# Mutating an antibody Fv against the RNA-binding protein KhpA

The target is KhpA from the Patescibacteria group, possibly a single domain of it: MKQVLSYILENILDEGTDFKVEEEEQDGNLAFKIYAPKEQVGKIIGKSGRTINSMKNILKIKAVKENKRVDVQVFEKEA

The starting antibody Fv is: VH: EVQLVQSGAEVKKPGASVKVSCKASGYNFTEDDIHWVRQAPGQGLEWMGRINPRKGKTNYAQKFQGRVTMTRDTSISTAYMELSRLRSDDTAVYYCARLTLAYWGQGTLVTVSS VL: QSVLTQPPSVSEAPRQRVTISCSGSSSNTEDDYFHWYQQLPGKAPKLLIYYNVLRFAGVSDRFSGSKSGTSASLAISGLQSEDEADYYCAADDDDSNSRVFGGGTKLTVL

Backbone model:
Amino acid sequence: MKQVLSYILENILDEGTDFKVEEEEQDGNLAFKIYAPKEQVGKIIGKSGRTINSMKNILKIKAVKENKRVDVQVFEKEA
Amino acid sequence: EVQLVQSGAEVKKPGASVKVSCKASGYNFTEDDIHWVRQAPGQGLEWMGRINPRKGKTNYAQKFQGRVTMTRDTSISTAYMELSRLRSDDTAVYYCARLTLAYWGQGTLVTVSS
Amino acid sequence: QSVLTQPPSVSEAPRQRVTISCSGSSSNTEDDYFHWYQQLPGKAPKLLIYYNVLRFAGVSDRFSGSKSGTSASLAISGLQSEDEADYYCAADDDDSNSRVFGGGTKLTVL
Repeated sequence: MKQVLSYILENILDEGTDFKVEEEEQDGNLAFKIYAPKEQVGKIIGKSGRTINSMKNILKIKAVKENKRVDVQVFEKEA
Repeated sequence: EVQLVQSGAEVKKPGASVKVSCKASGYNFTEDDIHWVRQAPGQGLEWMGRINPRKGKTNYAQKFQGRVTMTRDTSISTAYMELSRLRSDDTAVYYCARLTLAYWGQGTLVTVSS
Repeated sequence: QSVLTQPPSVSEAPRQRVTISCSGSSSNTEDDYFHWYQQLPGKAPKLLIYYNVLRFAGVSDRFSGSKSGTSASLAISGLQSEDEADYYCAADDDDSNSRVFGGGTKLTVL
């Protein structure tokens, strides 16, 4: 799942963007945390959250096969 | 399980200093900033500043410049906020938080009275 | 400049919809992101909405956020008594890497 997110992010963010994806358990759910530069966060979110919600939906399909619940979250990367 | 656990309540006299601790567990402490926010009784939330745990770099709200010091000890995953020259209007609950202020400590009541 | 204005209180009947506004100052831009927090009596704040529109994990879809220009809104539908709380908006300050909170709005469910 982490590799799928990284592939998507490489295709939507500006070339050479320094981003990170970390996996963390939160209340029995699996959270994938995306850290990106402030100026790139808008591309991850998309208009009205459409882009990040699409990423969630892709991972939820895979997570159902693995009997897991997942979330995708975005944060500003430290400068 | 991600947790931010703060030190206990304190009672201080005007002119003293207070140092509140915030111990993080369940995640890599150096991944995101620790923020400090306070709330006076019956009042709103007031952002005080943040610290980058990896580099120790701080950014303070202008109101607290010169009175606040934020530090951390990465060996014990703990952040600290110290407020000096206390006055009665510093009476508040002090919170630490992480991840765009998504996770909060339980709060530390600091009472400043003569 | 970094002032976020919220109404001091709002009220609405159970099962209805309420909105809470957050007006930025003239120094806020259309690129600013707003976040929303719920604070139940005696509890630490809880993140509800971040980056204008995103619900944080575990937050009911009865909560939604929106932004228009330099102003943001939190909407709560299907009001329940447990929604009685203080609600705060927050925004980042681009120039200083600081964050500012609005004054808070007390929601009463009558």

The heavy chain initially meets a sheet bearing Glu24, Lys33, Tyr35 and Phe75, while the light chain reaches the helical residues Ile45 and Ile52. Binder residues carry the prefix H: (heavy) or L: (light) and are numbered sequentially along each chain; unprefixed residues are the target's.

All structures and binding effects here are model predictions, not experimental findings. Each mutant is built on and compared with the best design so far, and only improvements are carried forward.

## 1. H:T30Y, H:N52D and L:L54M

H:Thr30 in CDR-H1 has no stable contact, H:Asn52 in CDR-H2 hydrogen-bonds to Glu78, and L:Leu54 in CDR-L2 rests against Ile45 and Ile52. Binding-wise, this mutant is predicted to be severely impaired.

L:Met54 keeps the isoleucine contacts and H:Tyr30 finds no partner. H:Asp52 loses Glu78, the pose moves, and the H:Arg98–Glu24 salt bridge breaks. Repulsion between the new carboxylate and Glu78 is plausible, but no mutation is isolated.

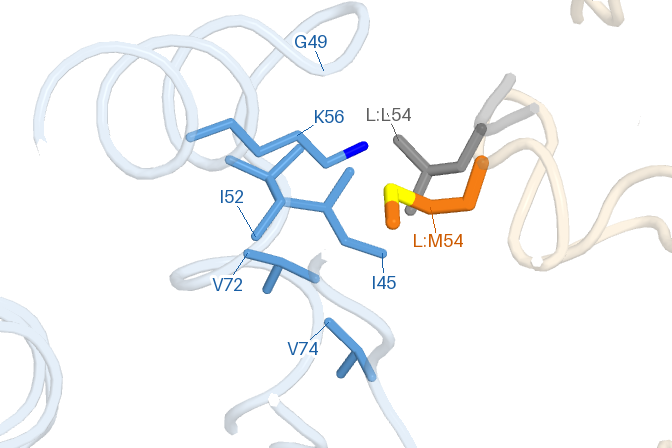
L:L54M near Ile45 and Ile52, with the old side chain gray, the new one orange and target residues blue. Each close-up shows one of several predicted models, with close polar atoms joined by dashes; the text counts only contacts that most of the models share.

## 2. H:L99I

H:Leu99 in CDR-H3 lies against Lys33, Tyr35 and Phe75. Isoleucine here tends to worsen predicted binding.

Contact with Tyr35 disappears, as does the packing of H:Glu31 on Glu22. Isoleucine branches closer to the backbone and probably fits this surface less well.

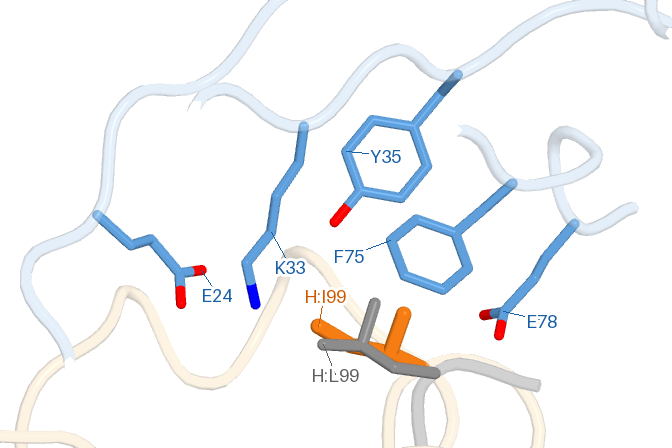
H:L99I beside Lys33, Tyr35 and Phe75.

## 3. H:D32E, L:Y33I and L:F56N

H:Asp32 grazes Tyr35. L:Tyr33 in CDR-L1 contacts Val41 and Ile45 and hydrogen-bonds to the Gly42 backbone, while L:Phe56 leans on Gln73. These mutations greatly weaken predicted binding.

The complex cannot be placed reliably. Removing both aromatic rings may be responsible, though the individual effects are unknown.

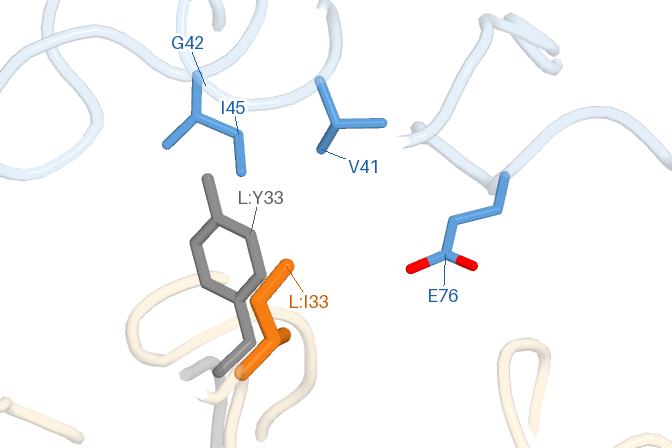
L:Y33I near Val41, Gly42 and Ile45, with the mutant laid onto the earlier pose.

## 4. L:Y50I

The framework residue L:Tyr50 only brushes the strand from Val72 to Phe75. In the model, binding of this mutant is badly impaired.

No dependable pose emerges. Such light contacts hardly explain the loss; the tyrosine may support neighboring loops or offer its hydroxyl to the strand.

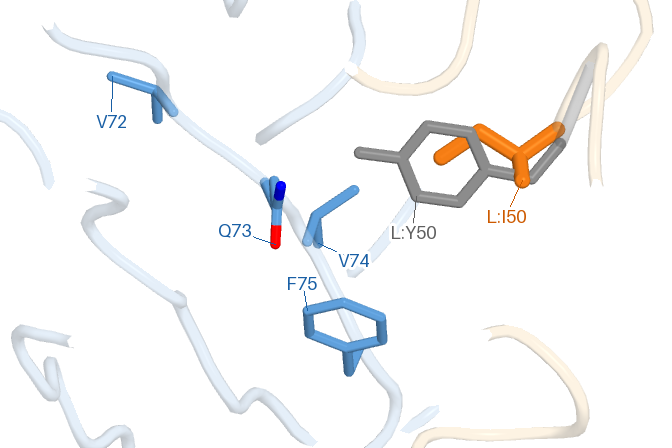
L:Y50I beside Val72 through Phe75, with the mutant laid onto the earlier pose.

## 5. H:R54H

H:Arg54 in CDR-H2 has no lasting partner on the target. Histidine here tends to leave predicted binding alone.

It makes no lasting contact either, suggesting that this position contributes little.

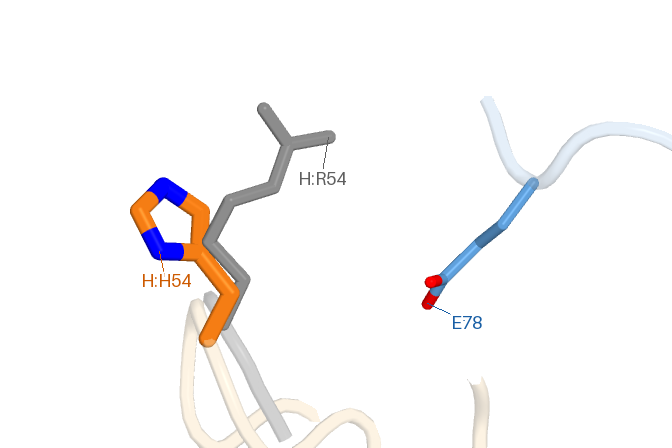
H:R54H with Glu78 of the target.

## 6. H:E31D, L:Y33W and L:N52D

H:Glu31 in CDR-H1 forms a salt bridge with Lys33 but sits near the like charges of Glu22 and Glu24. L:Tyr33 bonds to the Gly42 backbone, and L:Asn52 has no stable contact. Together, the mutations leave computed binding about as it is.

H:Asp31 pairs with Lys20, L:Trp33 packs against Gly42 and Ile45 without the hydrogen bond, and L:Asp52 remains free. Elsewhere, H:Arg50 gains a salt bridge with Glu78. A neutral total can conceal opposing effects.

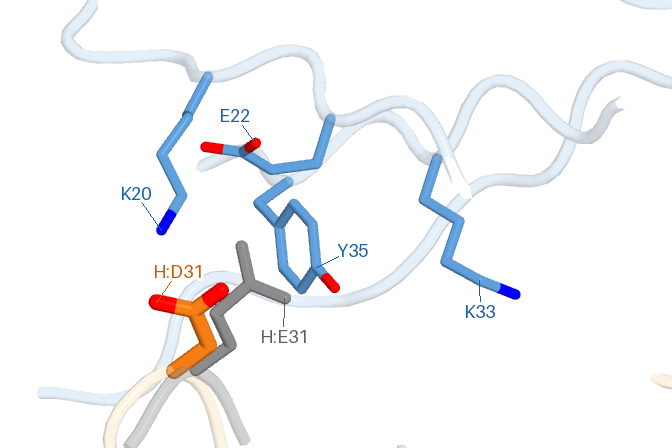
H:E31D among Lys20, Glu22, Lys33 and Tyr35.

## 7. H:E31D

This time H:Glu31, which touches Glu22 and pairs with Lys33, is changed alone. Binding-wise, the mutant is predicted to be improved, and it becomes the best design so far.

The shorter aspartate pairs with Lys20 and no longer presses on Glu22, although both target glutamates remain close. H:Tyr27 gains contact with Glu24, and L:Tyr51 with Glu76. Shortening probably accommodates the charge better on this mixed acidic and basic surface.

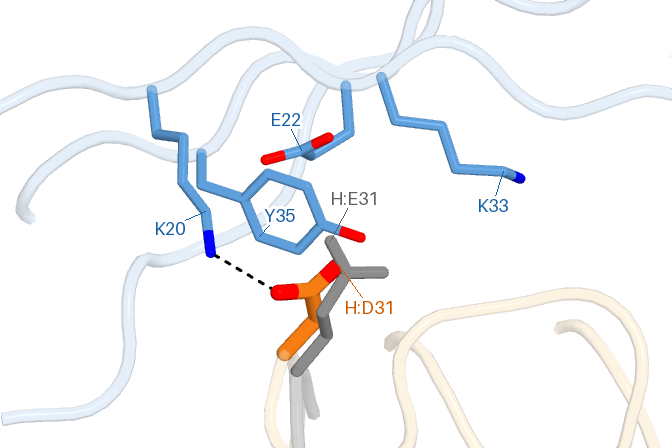
H:E31D beside Lys20, Glu22 and Lys33.

## 8. L:Y33W

L:Tyr33 now touches Val41 and hydrogen-bonds to the Gly42 backbone. Tryptophan tends to worsen modelled binding.

The larger ring contacts Gly42 and Ile45 but loses the hydrogen bond, and the new H:Tyr27 and L:Tyr51 contacts vanish. The hydroxyl may be worth more than extra bulk. This cost could have masked the benefit of H:E31D in mutant 6.

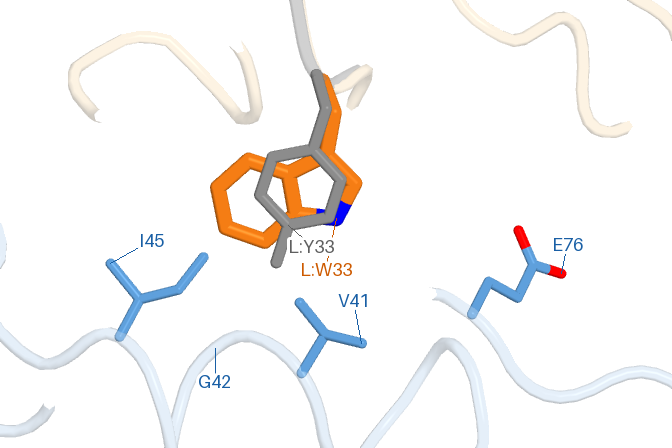
L:Y33W near Val41, Gly42 and Ile45.

## 9. H:T100Q, L:D93G and L:N97Y

H:Thr100 in CDR-H3 rests on Phe75, while L:Asp93 and L:Asn97 in CDR-L3 have no regular partners. These mutations strengthen predicted binding, and all three are carried forward.

H:Gln100 retains Phe75 and hydrogen-bonds to the Val74 backbone; neither new light-chain residue engages the target. The pose shifts: H:Asp31 trades Lys20 for Lys33, H:Arg50 pairs with Glu78, and H:Leu99 leaves Tyr35. Glutamine's longer reach to the strand is an attractive explanation, but the credit belongs to the set.

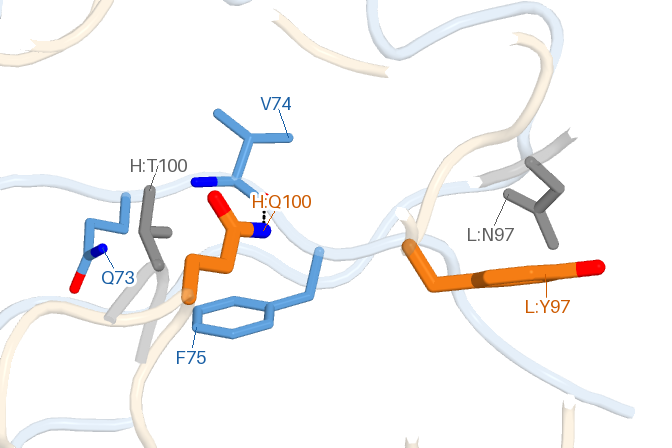
H:T100Q and L:N97Y with Gln73, Val74 and Phe75, the old binder laid onto the new pose.

## 10. H:K57E

H:Lys57 in CDR-H2 makes only glancing contact with Glu78. The charge-reversed mutant is impaired in predicted binding.

H:Glu57 finds no partner and the pose moves. H:Leu99 regains Tyr35, but H:Asp31 loses its bonds to Lys33 and Tyr35. A negative charge probably suits the acidic tail of the target poorly.

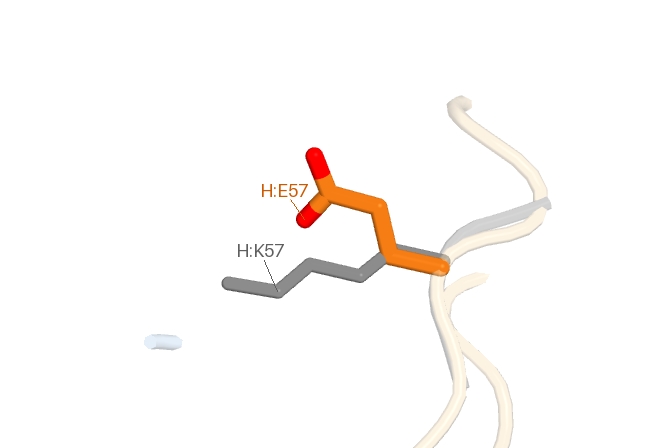
H:K57E, with the old binder laid onto the new pose and no target residue close enough to draw.

## 11. L:Y50F, L:R55Y and L:S96N

In the current pose, L:Tyr50 packs against Asp71 and Gln73 and hydrogen-bonds to Asp71 and the Val72 backbone. The L:Arg55 backbone bonds to Lys56, and L:Ser96 bonds to Glu76. This combination is expected to worsen binding sharply.

No reliable pose remains. Phenylalanine lacks the hydroxyl of L:Tyr50, making it a suspect given mutant 4, but the other mutations may contribute.

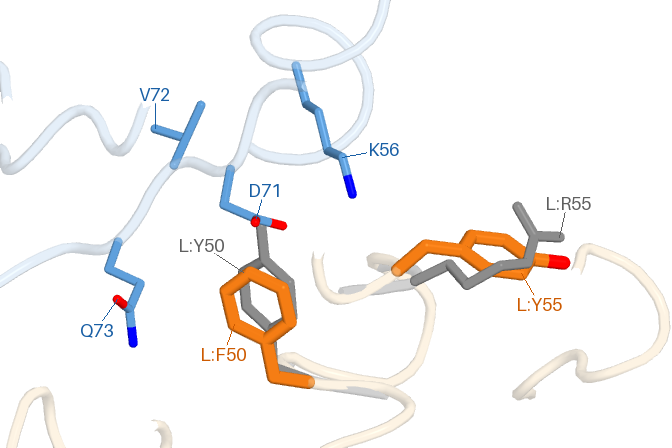
L:Y50F and L:R55Y near Lys56, Asp71, Val72 and Gln73, with the mutant laid onto the earlier pose.

## 12. H:D31L, H:L99F and L:L54Q

H:Asp31 pairs with Lys33, H:Leu99 contacts Lys33, Gln73 and Phe75, and L:Leu54 lies against Ile52, Asn53 and Lys56. The mutations weaken computed binding.

H:Phe99 extends to Ala31 and Asp71. However, H:Leu31 gives up the salt bridge, which passes to H:Asp32, and polar L:Gln54 loses Ile52. Forfeiting that hydrophobic contact may matter, though the effects cannot be separated.

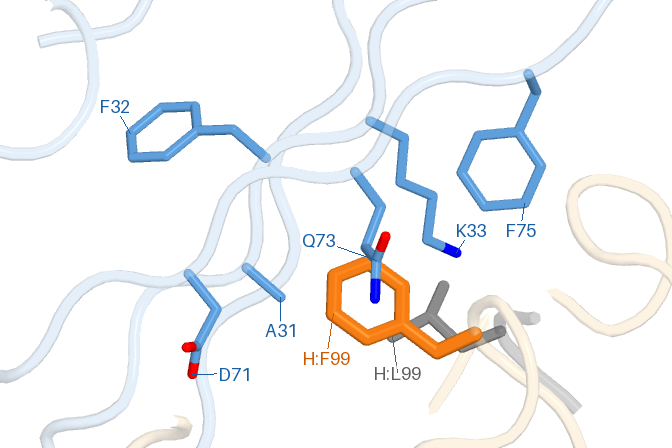
H:L99F among Ala31, Lys33, Asp71, Gln73 and Phe75.

## 13. L:D94K

L:Asp94 in CDR-L3, originally paired with Lys38, now has no stable contact. Binding-wise, the mutant is predicted to be essentially unchanged.

The lysine just skims Lys38, and H:Tyr27 regains Glu24. This position is probably too peripheral for its charge to matter much.

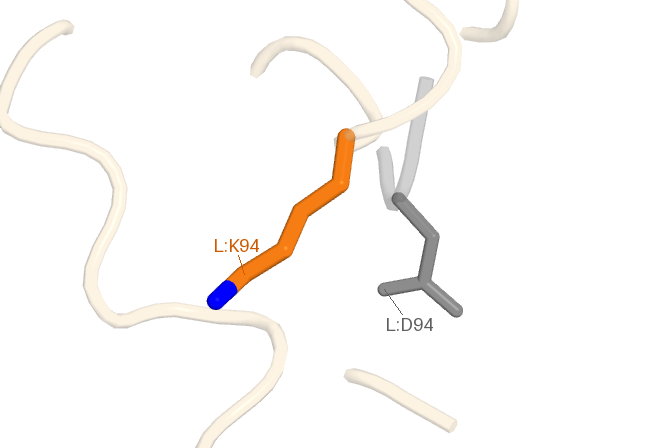
L:D94K, with no target residue close enough to draw.

## 14. H:D33S

H:Asp33 in CDR-H1 sits near the like charge of Glu78. Serine tends to leave modelled binding where it is.

H:Ser33 hydrogen-bonds to Glu78 through both side chain and backbone, but the pose shifts and H:Asp31 loses Lys33 and Tyr35. The local gain seems to be offset elsewhere.

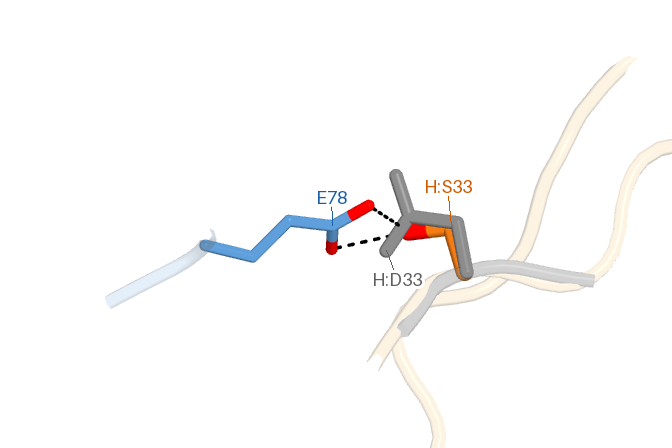
H:D33S beside Glu78, with the old binder laid onto the new pose.

## 15. L:Y33F, L:Y50D and L:R55H

L:Tyr33 now contacts Ile45 and bonds to the Gly46 backbone. L:Tyr50 holds Asp71, Val72 and Gln73, and the L:Arg55 backbone bonds to Lys56. These mutations drastically weaken predicted binding.

The model gives no trustworthy pose. Both tyrosine hydroxyls are gone, and L:Asp50 would bring a negative charge toward Asp71. Any of these changes could contribute.

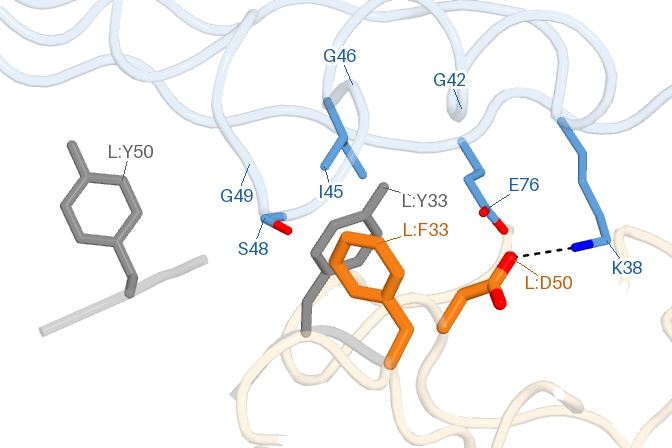
L:Y33F and L:Y50D with target residues including Gly42, Ile45 and Gly46.

## 16. L:D95S

L:Asp95 in CDR-L3 has no persistent target contact. In predicted binding, the serine mutant is improved, and it becomes the best design so far.

L:Ser95 makes no persistent contact either, while the H:Asp31–Lys33, H:Lys55–Ala79 and H:Leu99–Phe75 interactions lapse. The contacts do not explain the gain, although less negative charge in the vicinity of Glu76 might help.

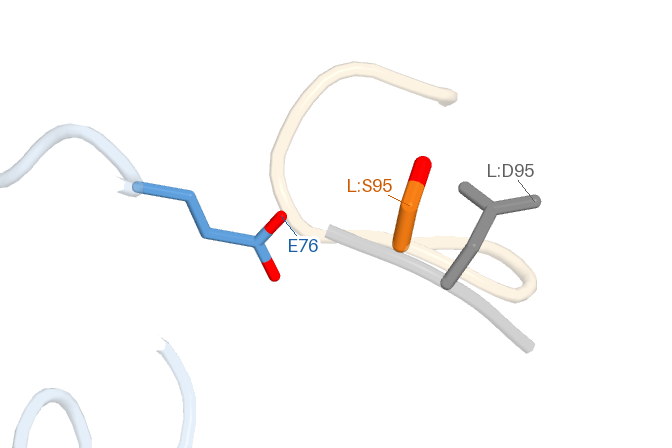
L:D95S with Glu76 of the target.

## The overall best design

Mutant 16 carries H:E31D, H:T100Q, L:D93G, L:D95S and L:N97Y. It has a confidently modelled interface and is predicted to bind far better than the starting Fv.

Its sequences are: VH: EVQLVQSGAEVKKPGASVKVSCKASGYNFTDDDIHWVRQAPGQGLEWMGRINPRKGKTNYAQKFQGRVTMTRDTSISTAYMELSRLRSDDTAVYYCARLQLAYWGQGTLVTVSS VL: QSVLTQPPSVSEAPRQRVTISCSGSSSNTEDDYFHWYQQLPGKAPKLLIYYNVLRFAGVSDRFSGSKSGTSASLAISGLQSEDEADYYCAADGDSSYSRVFGGGTKLTVL

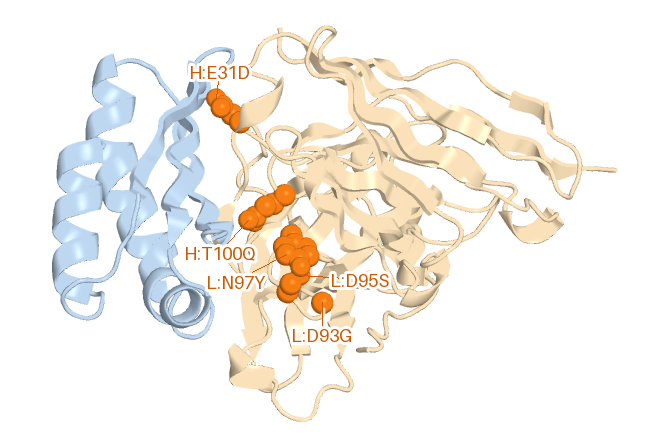
The final complex, with the target pale blue, the binder pale orange and side chains that differ from the start as orange spheres.

## What this target wants from a binder

The predictions favor a binder that combines packing with hydrogen bonds along the strand from Asp71 to Phe75. L:Tyr50, L:Tyr51, H:Leu99 and H:Gln100 supply both, with L:Phe56 and L:Ala57 extending the contact. Tyrosine at L:50 looks especially important, since every mutant replacing it loses a reliable pose. Leucine is preferred to isoleucine at H:99, and glutamine at H:100 belongs to a favorable combination.

At Ile45 and Ile52, the models favor hydrophobic surface from L:Tyr33, L:Tyr51 and L:Leu54. At L:33, tyrosine, which also bonds to the target backbone, outperforms tryptophan.

Around the rim, H:Arg98 and H:Arg50 complement Glu24 and Glu78. Aspartate is favored over glutamate at H:31, and serine over aspartate at L:95, although neither keeps a steady contact in the final complex. The predictions advise against adding negative charge near Glu78, stripping the interface tyrosines of their rings or hydroxyls, and judging a mutation by its new contacts alone.